# Designing a nanobody against a tail assembly chaperone

The target is a tail assembly chaperone from an unclassified Caudoviricetes phage.

Target sequence: MTMNKTTGQFETADGTVHEGIRIMLQDKLQLERTARIKKWDVQESPFTTTAFLVWHAAKREKITELSFEEFSDQIIDATMDTEGDDSDLAQS

Starting nanobody, numbered sequentially along its chain: EVQLVESGGGLVQAGESLRLSCAASGSSSFPIKMGWYRQPPGKQREGVAAIDWKGNTKYAESVKGRFAISKANAKNTVYLQMNSLRPEDTAVYYCKVSNLFGTYWGQGTQVTVSS

Here is the predicted structure of the unmutated complex.
């Protein structure tokens, strides 16, 4: 196991993309707490998990002021990626 | 905590095909990215193909059009279909899985392509 840099991005309805949002340990810890309370299956809920992490990090960075519910209703898409040794691979 | 089980390697003739499989178990979160890497004899390990949780794929230039990566989400399994194999594809092939907690490697499976 090695540590990775995880970043998120999201697109608003007007087509604006917010990218390069660093997902930090504190965001992951809050995901664990919230998932326990909400009974989310993190392993089988990739969209909910991704949306929550991106939202929490974006709110921590003051990129959004929306609640998670508002974010989930209004954002076109959210994704995350990890940096690794696949930077020399090309999109196919 | 994450356990990777690789299969499908072996000895084949140039021009033949192999299909590698890698099943990930024991993870507490979904894989963000899965991929295949290889280490040819006497060379550094190099990337072959990767697939992310949304299904987007990337390939090394040397394998484009010959190799295809795919996944089965319900099984947390990634596959590598290797067609038109060449002696230069001879290597130990490793599965790599990255989730929220880190990056994990399989033990490797040998692929040997004879001319």
């Amino acid at each position: 196991m090695t540590m990775n840099k995880t970043t998120g991005q999201f697109e608003t309805a007007d087509g604006t993309v917010h990218e390069g949002i660093r997902i930090m340990l504190q965001d992951k810890l809050q995901l664990e707490r919230t998932a326990r309370i909400k009974k989310w299956d993190v392993q089988e809920s990739p969209f909910t998990t991704t949306a929550f992490l991106v939202w929490h990090a974006a709110k921590r960075e003051k990129i959004t002021e929306l609640s998670f519910e508002e974010f989930s209703d209004q954002i076109i898409d959210a994704t995350m990626d990890t940096e690794g040794d696949d930077s020399d691979l090309a999109q196919s | 905590e994450v356990q990777l089980v690789e299969s499908g390697g072996g000895l084949v003739q140039a021009g033949e095909s192999l299909r590698l499989s890698c099943a990930a178990s024991g993870s507490s979160s979904f894989p963000i990215k899965m991929g295949w890497y290889r280490q040819p004899p006497g060379k550094q390990r190099e990337g072959v193909a990767a697939i992310d949780w949304k299904g987007n794929t990337k390939y090394a230039e040397s394998v484009k059009g010959r190799f295809a990566i795919s996944k089965a989400n319900a099984k947390n399994t990634v596959y590598l279909q290797m067609n038109s194999l060449r002696p230069e594809d001879t290597a130990v092939y490793y599965c790599k899985v990255s989730n929220l907690f880190g990056t994990y490697w399989g033990q490797g499976t040998q692929v040997t392509v004879s001319s």

All structures and changes in binding here come from computation rather than measurement.

## The binder's loops and the target's tail

Trial 1. If we introduce S28T and N99D, should we expect the binder to improve?

Prediction: No, expect no meaningful change. Binder S28 in CDR1 only grazes the target, and N99 in CDR3 makes no steady contact. Their replacements hydrogen-bond through the backbone to target Q43 and N4, without evident benefit. The starting design remains the current lead.

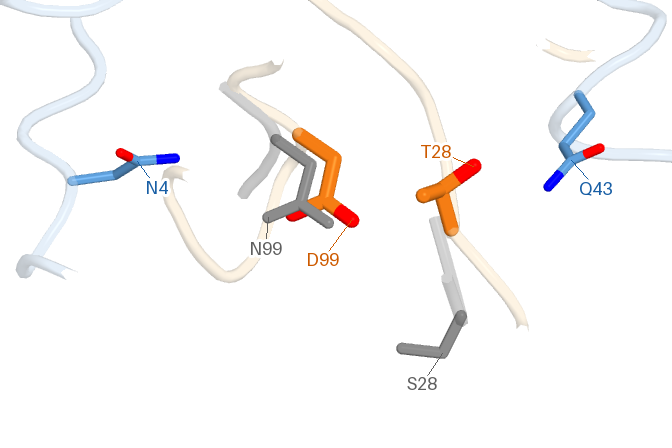
S28T and N99D near target Q43 and N4, with the old binder overlaid on the new pose (old side chains gray, new orange, target blue). Dashes in these pictures mark polar contacts in a single prediction; a bond that most other predictions lack is treated as absent in the text.

Trial 2. Tell me plainly, do T57I and G102D help or harm binding?

Prediction: They harm it greatly, leaving no reliable pose. Binder T57 in CDR2 originally pairs backbones with target S92, while G102 in CDR3 skims target M1, T2 and N4, where a side chain may not fit.

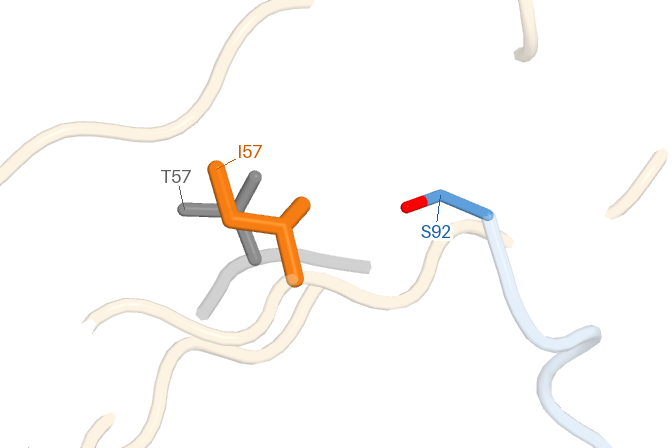
T57I beside target S92.

Trial 3. May I ask whether F30V with G102S loosens the binder's hold?

Prediction: Yes, severely, and the pose becomes uncertain. Binder F30 in CDR1 rests against target Q43, P46, T49 and M80. Valine may be too short to span them, though G102 is also replaced again.

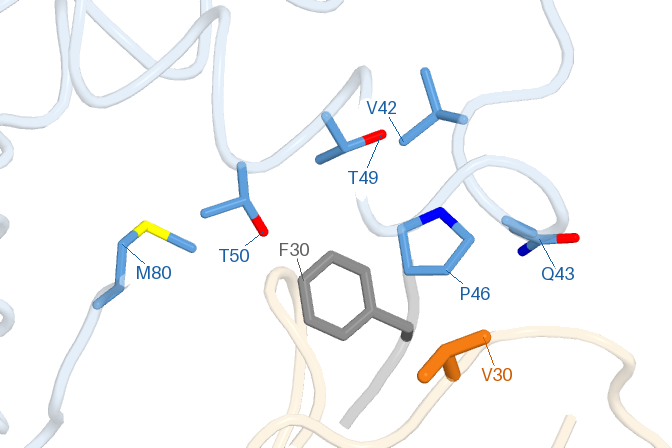
F30V among target Q43, P46, T49 and M80.

Trial 4. What is the expected outcome of Y59I and S98D?

Prediction: Probably much improved binding. In CDR2, I59 keeps tyrosine's backbone bond to target A90 and contact with S92. In CDR3, D98 presses against and hydrogen-bonds to target T82, which serine hardly reaches. That may explain the gain, although neither mutation is tested alone. This becomes the current lead.

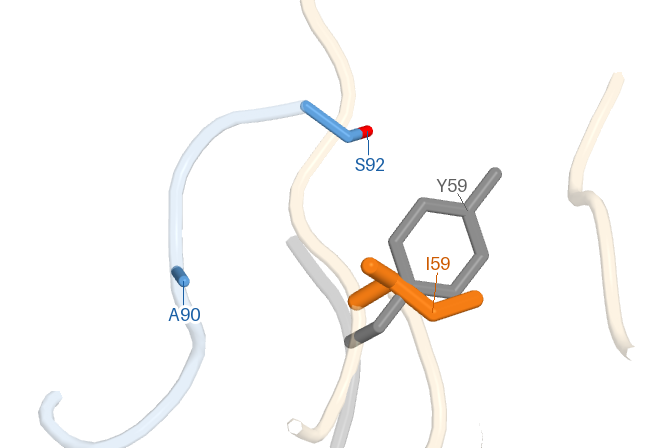
Y59I beside target A90 and S92.

## The target's helices and neighbouring strand

Trial 5. What is the effect of F30Y and N56L on binding?

Prediction: Negative. Y30 keeps the ring's contacts and adds hydrogen bonds to target T50 and the P46 backbone, while binder position 56 in CDR2 stays unengaged. Burying a hydroxyl may cost more than those bonds repay.

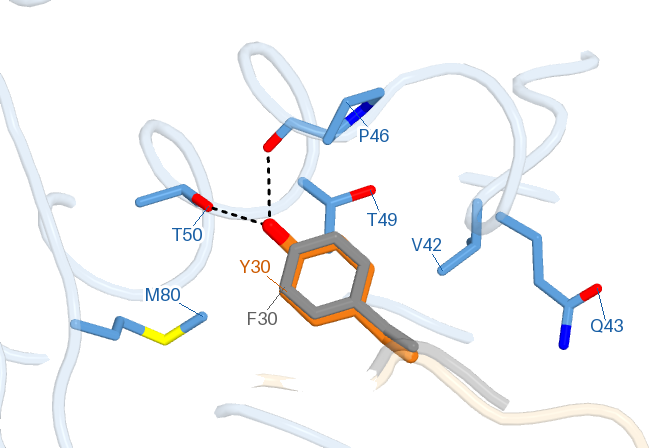
F30Y among target P46, T49, T50 and M80.

Trial 6. Could you tell me whether S28Y, K54P and N99T tend to improve or spoil binding?

Prediction: They tend to spoil it. Proline removes the salt bridge from binder K54 in CDR2 to target D77, and Y28 loses serine's hydrogen bond to target Q43. T99 keeps a backbone bond to target N4. A new bridge from binder K58 to target D81 apparently cannot compensate.

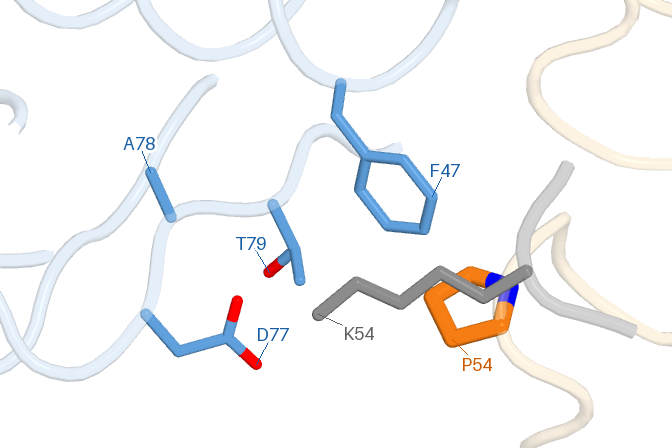
K54P near target D77, A78 and T79.

Trial 7. If we introduce F30L and I32L, should we expect improvement?

Prediction: No, expect a steep decline, with no dependable pose. In the current lead, both CDR1 residues touch target M80, and I32 also meets target D81 and T82. Leucine stays hydrophobic, so shape may matter here.

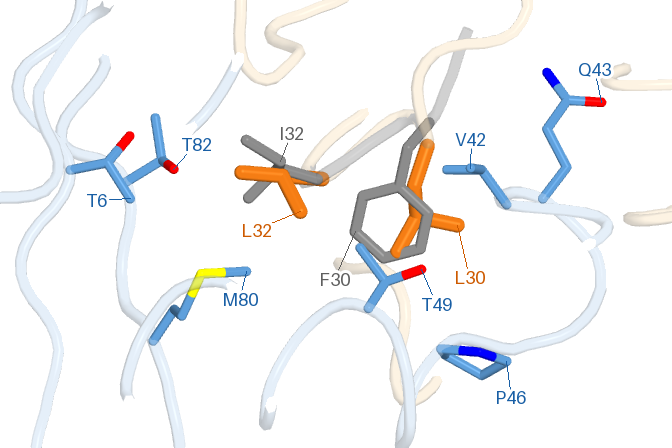
F30L and I32L around target P46, T49, M80 and T82.

Trial 8. Plainly, do S28G and I59Y help or harm binding?

Prediction: They help. G28 gives up the hydrogen bond to target Q43, and the restored Y59 makes the same contacts as isoleucine. Binder K54 gains a bond to the target's A78 backbone, but the mutated sites themselves offer no clear explanation. This becomes the current lead.

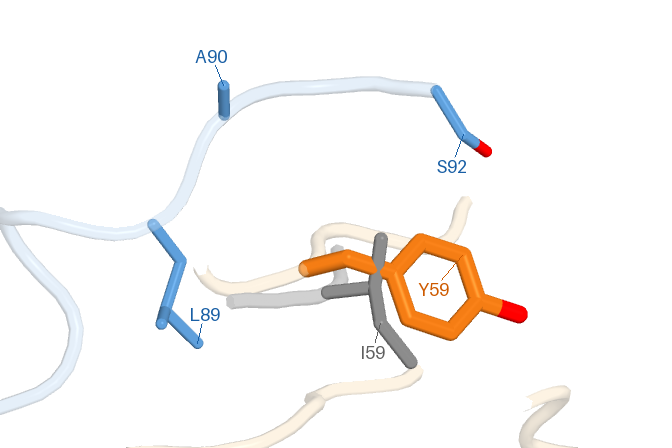
I59Y beside target L89, A90 and S92.

Trial 9. If you don't mind my asking, do K54R, Y59I and F101T weaken the hold?

Prediction: No, it becomes firmer. R54 keeps lysine's links to target D77 and A78, I59 preserves the tail contacts, and CDR3's T101, like phenylalanine, merely brushes target M1. Binder W53 regains a bond to the target's M80 backbone, lost in trial 4. No single mutation can take the credit, and all join the current lead.

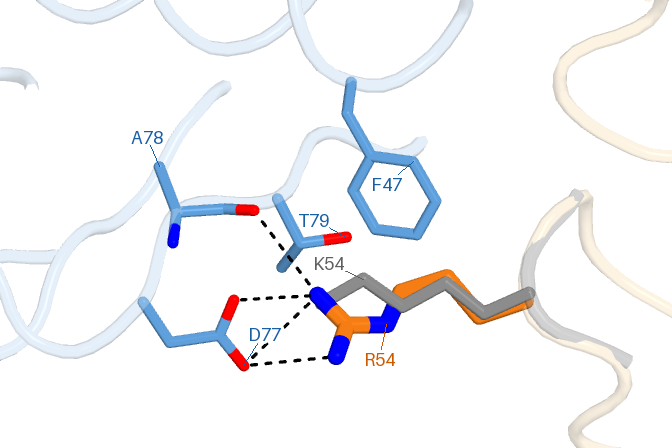
K54R near target F47, D77, A78 and T79.

Trial 10. What binding outcome is expected from W53Y and N99D?

Prediction: Probably diminished binding. Binder W53 in CDR2 spreads across target P46, F47, T50 and T79. The smaller tyrosine hydrogen-bonds to target T50 and M80 but loses that broad coverage, a plausible cause. D99 retains the backbone bond to target N4.

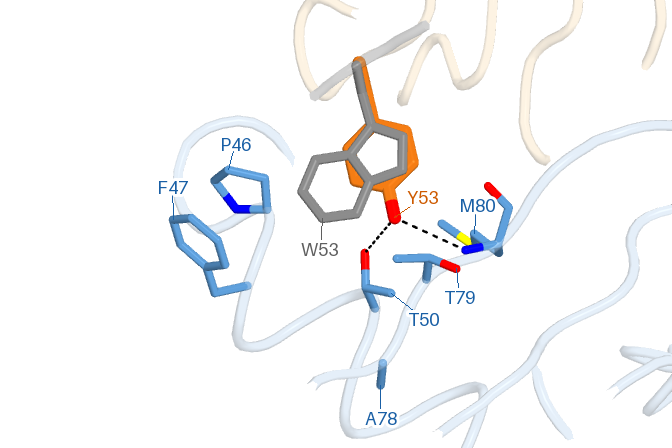
W53Y among target P46, F47, T50, T79 and M80.

Trial 11. Briefly, what effect do S29K, D98S and L100A have on binding?

Prediction: Strongly negative, with no trustworthy pose. Binder S29 in CDR1 has little contact to lose, but D98 bonds to target T82, and L100 in CDR3 nestles against target L53 and M80. Shortening both may remove important support.

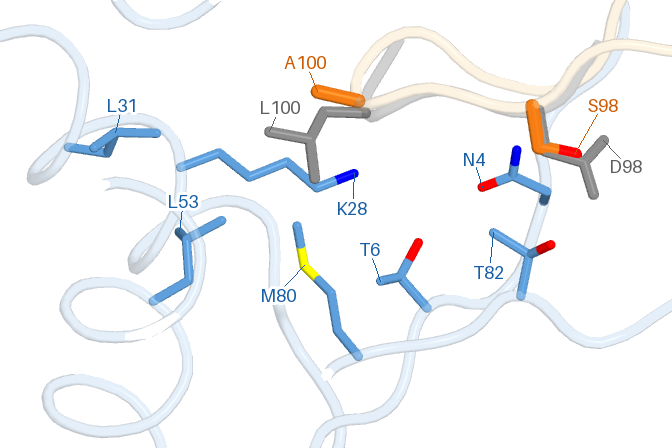
L100A and D98S near target L53, M80 and T82, with the variant overlaid on the earlier design's pose.

Trial 12. Would you let me know whether G28T and W53Y improve or spoil binding?

Prediction: They tend to spoil it. T28, like glycine, only grazes target Q43. Y53 again forfeits tryptophan's broad contact, and binder R54 again loses its bond to target A78. The repetition points toward W53Y.

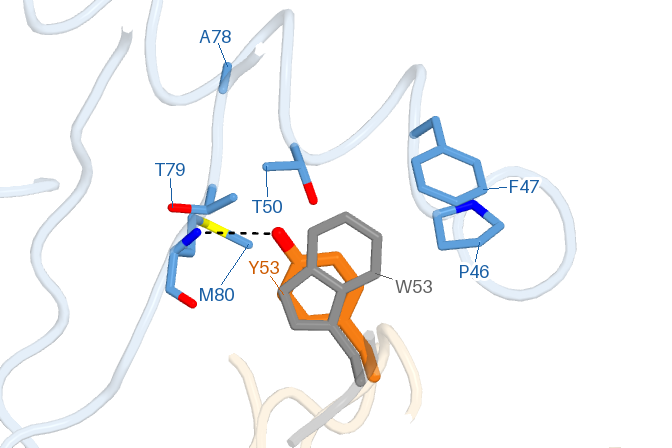
W53Y beside target P46, F47, T50, T79 and M80.

Trial 13. Should we expect improvement from F30Y and R54S?

Prediction: No, expect a large decline. Y30 adds a hydrogen bond to target T50, but short, neutral serine loses arginine's links to target D77 and A78. Binder W53 also sheds contacts, suggesting that R54 helps seat it.

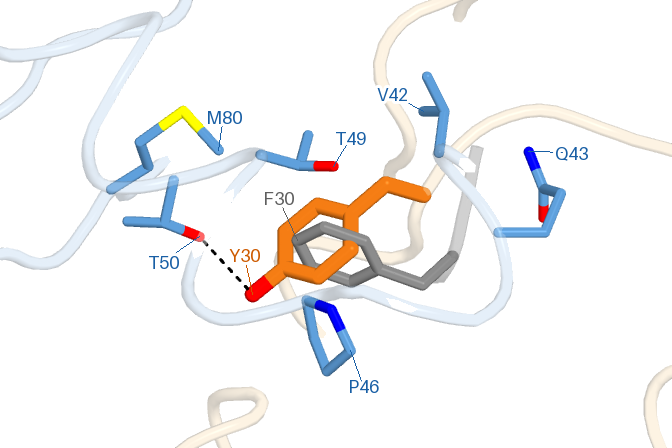
F30Y near target P46, T49, T50 and M80.

## The target's acidic stretch and surrounding contacts

Trial 14. Put plainly, do K33R and T57Y help or harm binding?

Prediction: They harm it. Binder K33 in CDR1 bridges target D81 and D86 and bonds to the T82 backbone. Arginine, despite its matching charge, keeps only the D81 bridge. Y57 also loses threonine's hydrogen bonds to target S92, so either could be responsible.

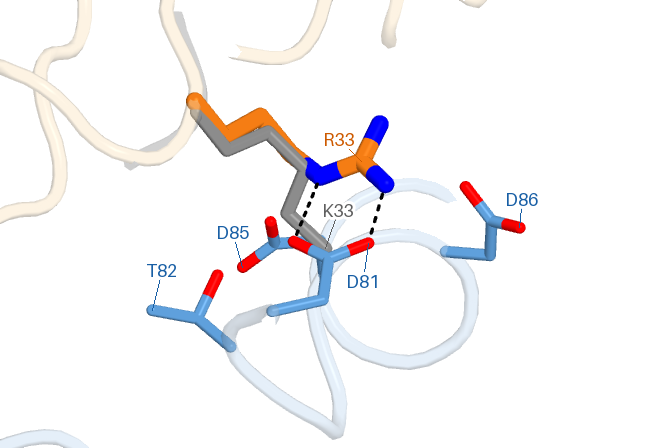
K33R among target D81, T82, D85 and D86.

Trial 15. Might I ask whether F30Y and Y104D reduce the hold?

Prediction: Yes, sharply. Y30 leaves target M80 for V42 and Q43. In CDR3, D104 keeps tyrosine's contact with target M1 and adds a bond to its backbone. Meanwhile binder W53 and R54 lose bonds to the target's strand, perhaps the greater cost.

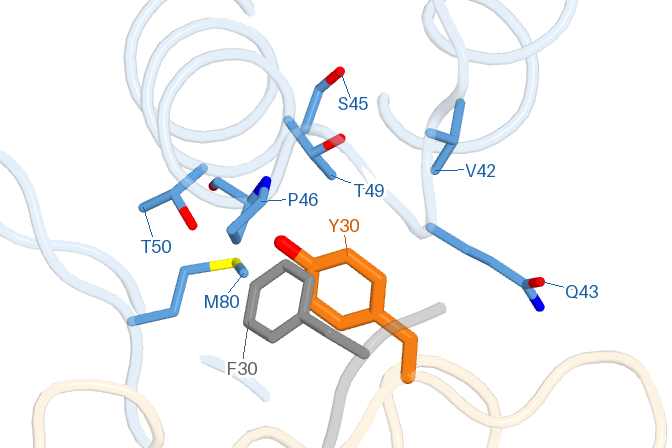
F30Y among target V42, Q43, P46, T49 and M80.

Trial 16. What outcome is expected from K33R and K96L?

Prediction: Probably greatly diminished binding. R33 reaches target T82 and D86 but loses D81. Binder K96 in CDR3 lies loosely by target G84 and D85, whereas leucine makes no lasting contact. Removing positive charge beside this acidic stretch may compound arginine's poorer fit.

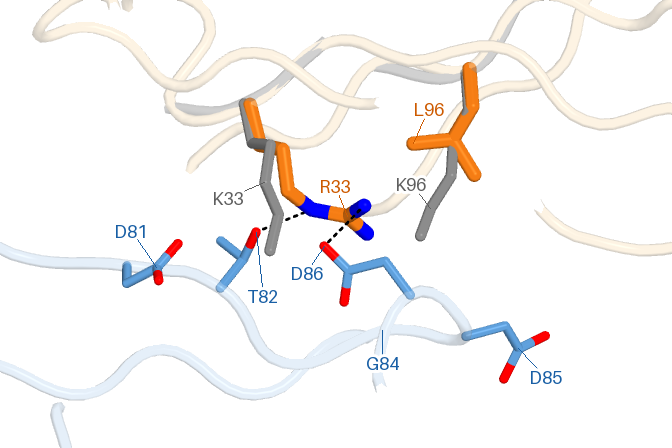
K33R and K96L near target D81, T82, D85 and D86.

Trial 17. In short, how do R54F, I59Y and D98S affect binding?

Prediction: Very negatively. F54 trades the bridge to target D77 for contact with target P46 and F47, possibly displacing binder W53, which loses much of its footing. S98 drops the hydrogen bond to target T82, while Y59 preserves the tail contacts.

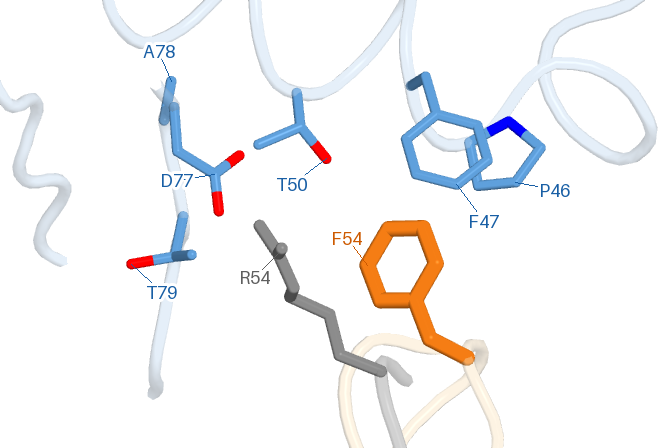
R54F among target P46, F47, D77 and A78.

Trial 18. Could you say whether G26L and D98H tend to improve or spoil binding?

Prediction: They spoil it considerably. L26 in CDR1 gains a backbone bond to target Q43, which glycine only skims. H98 keeps aspartate's bond to target T82 and also reaches target N4 and T6. However, binder I32, R54 and N99 lose contacts, so the added bulk may unsettle the fit.

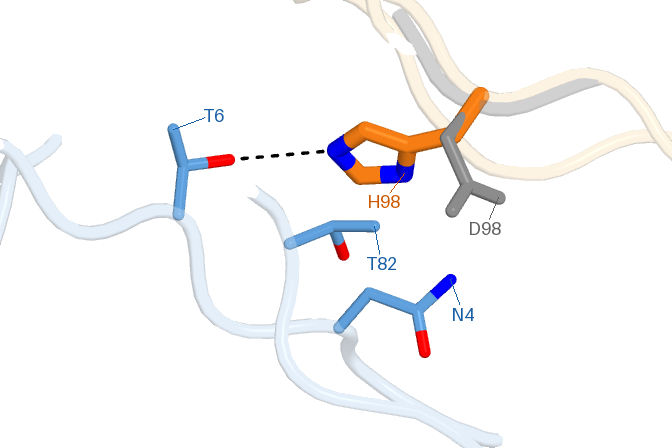
D98H among target N4, T6 and T82.

Trial 19. If we introduce G28R and R54L, should we expect improvement?

Prediction: No, expect a major decline, with the pose unresolved. Binder G28 scarcely meets target Q43, but leucine cannot reproduce R54's salt bridge to target D77. That loss is a likely contributor, though R28 may also interfere.

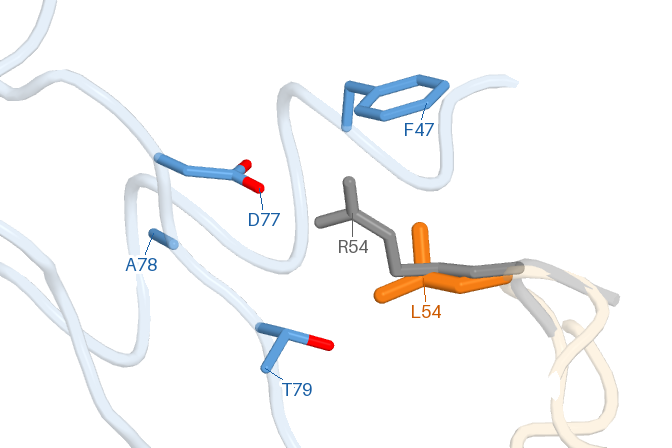
R54L near target D77 and A78, with the variant overlaid on the earlier design's pose.

## What this target wants

The best design comes from trial 9 and carries S28G, K54R, Y59I, S98D and F101T. Its modelled interface is confident, and its predicted binding is far better than the start's.

Final sequence: EVQLVESGGGLVQAGESLRLSCAASGSGSFPIKMGWYRQPPGKQREGVAAIDWRGNTKIAESVKGRFAISKANAKNTVYLQMNSLRPEDTAVYYCKVDNLTGTYWGQGTQVTVSS

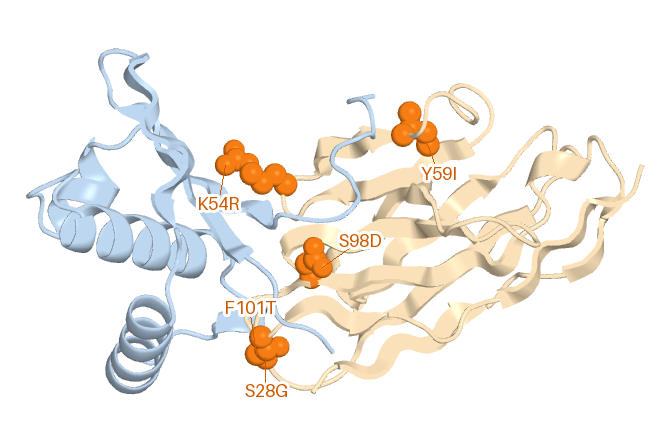
The final complex, with the target pale blue, the binder pale orange and changed side chains as orange spheres.

The predictions favor hydrophobic binder residues around target M80 and the nearby helices: F30, I32, W53 and L100. They favor lysine at binder position 33 for target D81 and D86, arginine or lysine at 54 for target D77, and aspartate at 98 for target T82. Backbone bonds from binder positions 57, 59 and 103 secure the target's ends, and position 59 accepts isoleucine or tyrosine.

Since mutations always come in combinations, individual effects remain inferences. With that caution, the predictions argue against tyrosine at binder positions 30 or 53, uncharged residues at 54, arginine at 33, and replacing T57, K96 or G102. An extra hydrogen bond seldom appears to make up for disturbed packing or a lost salt bridge.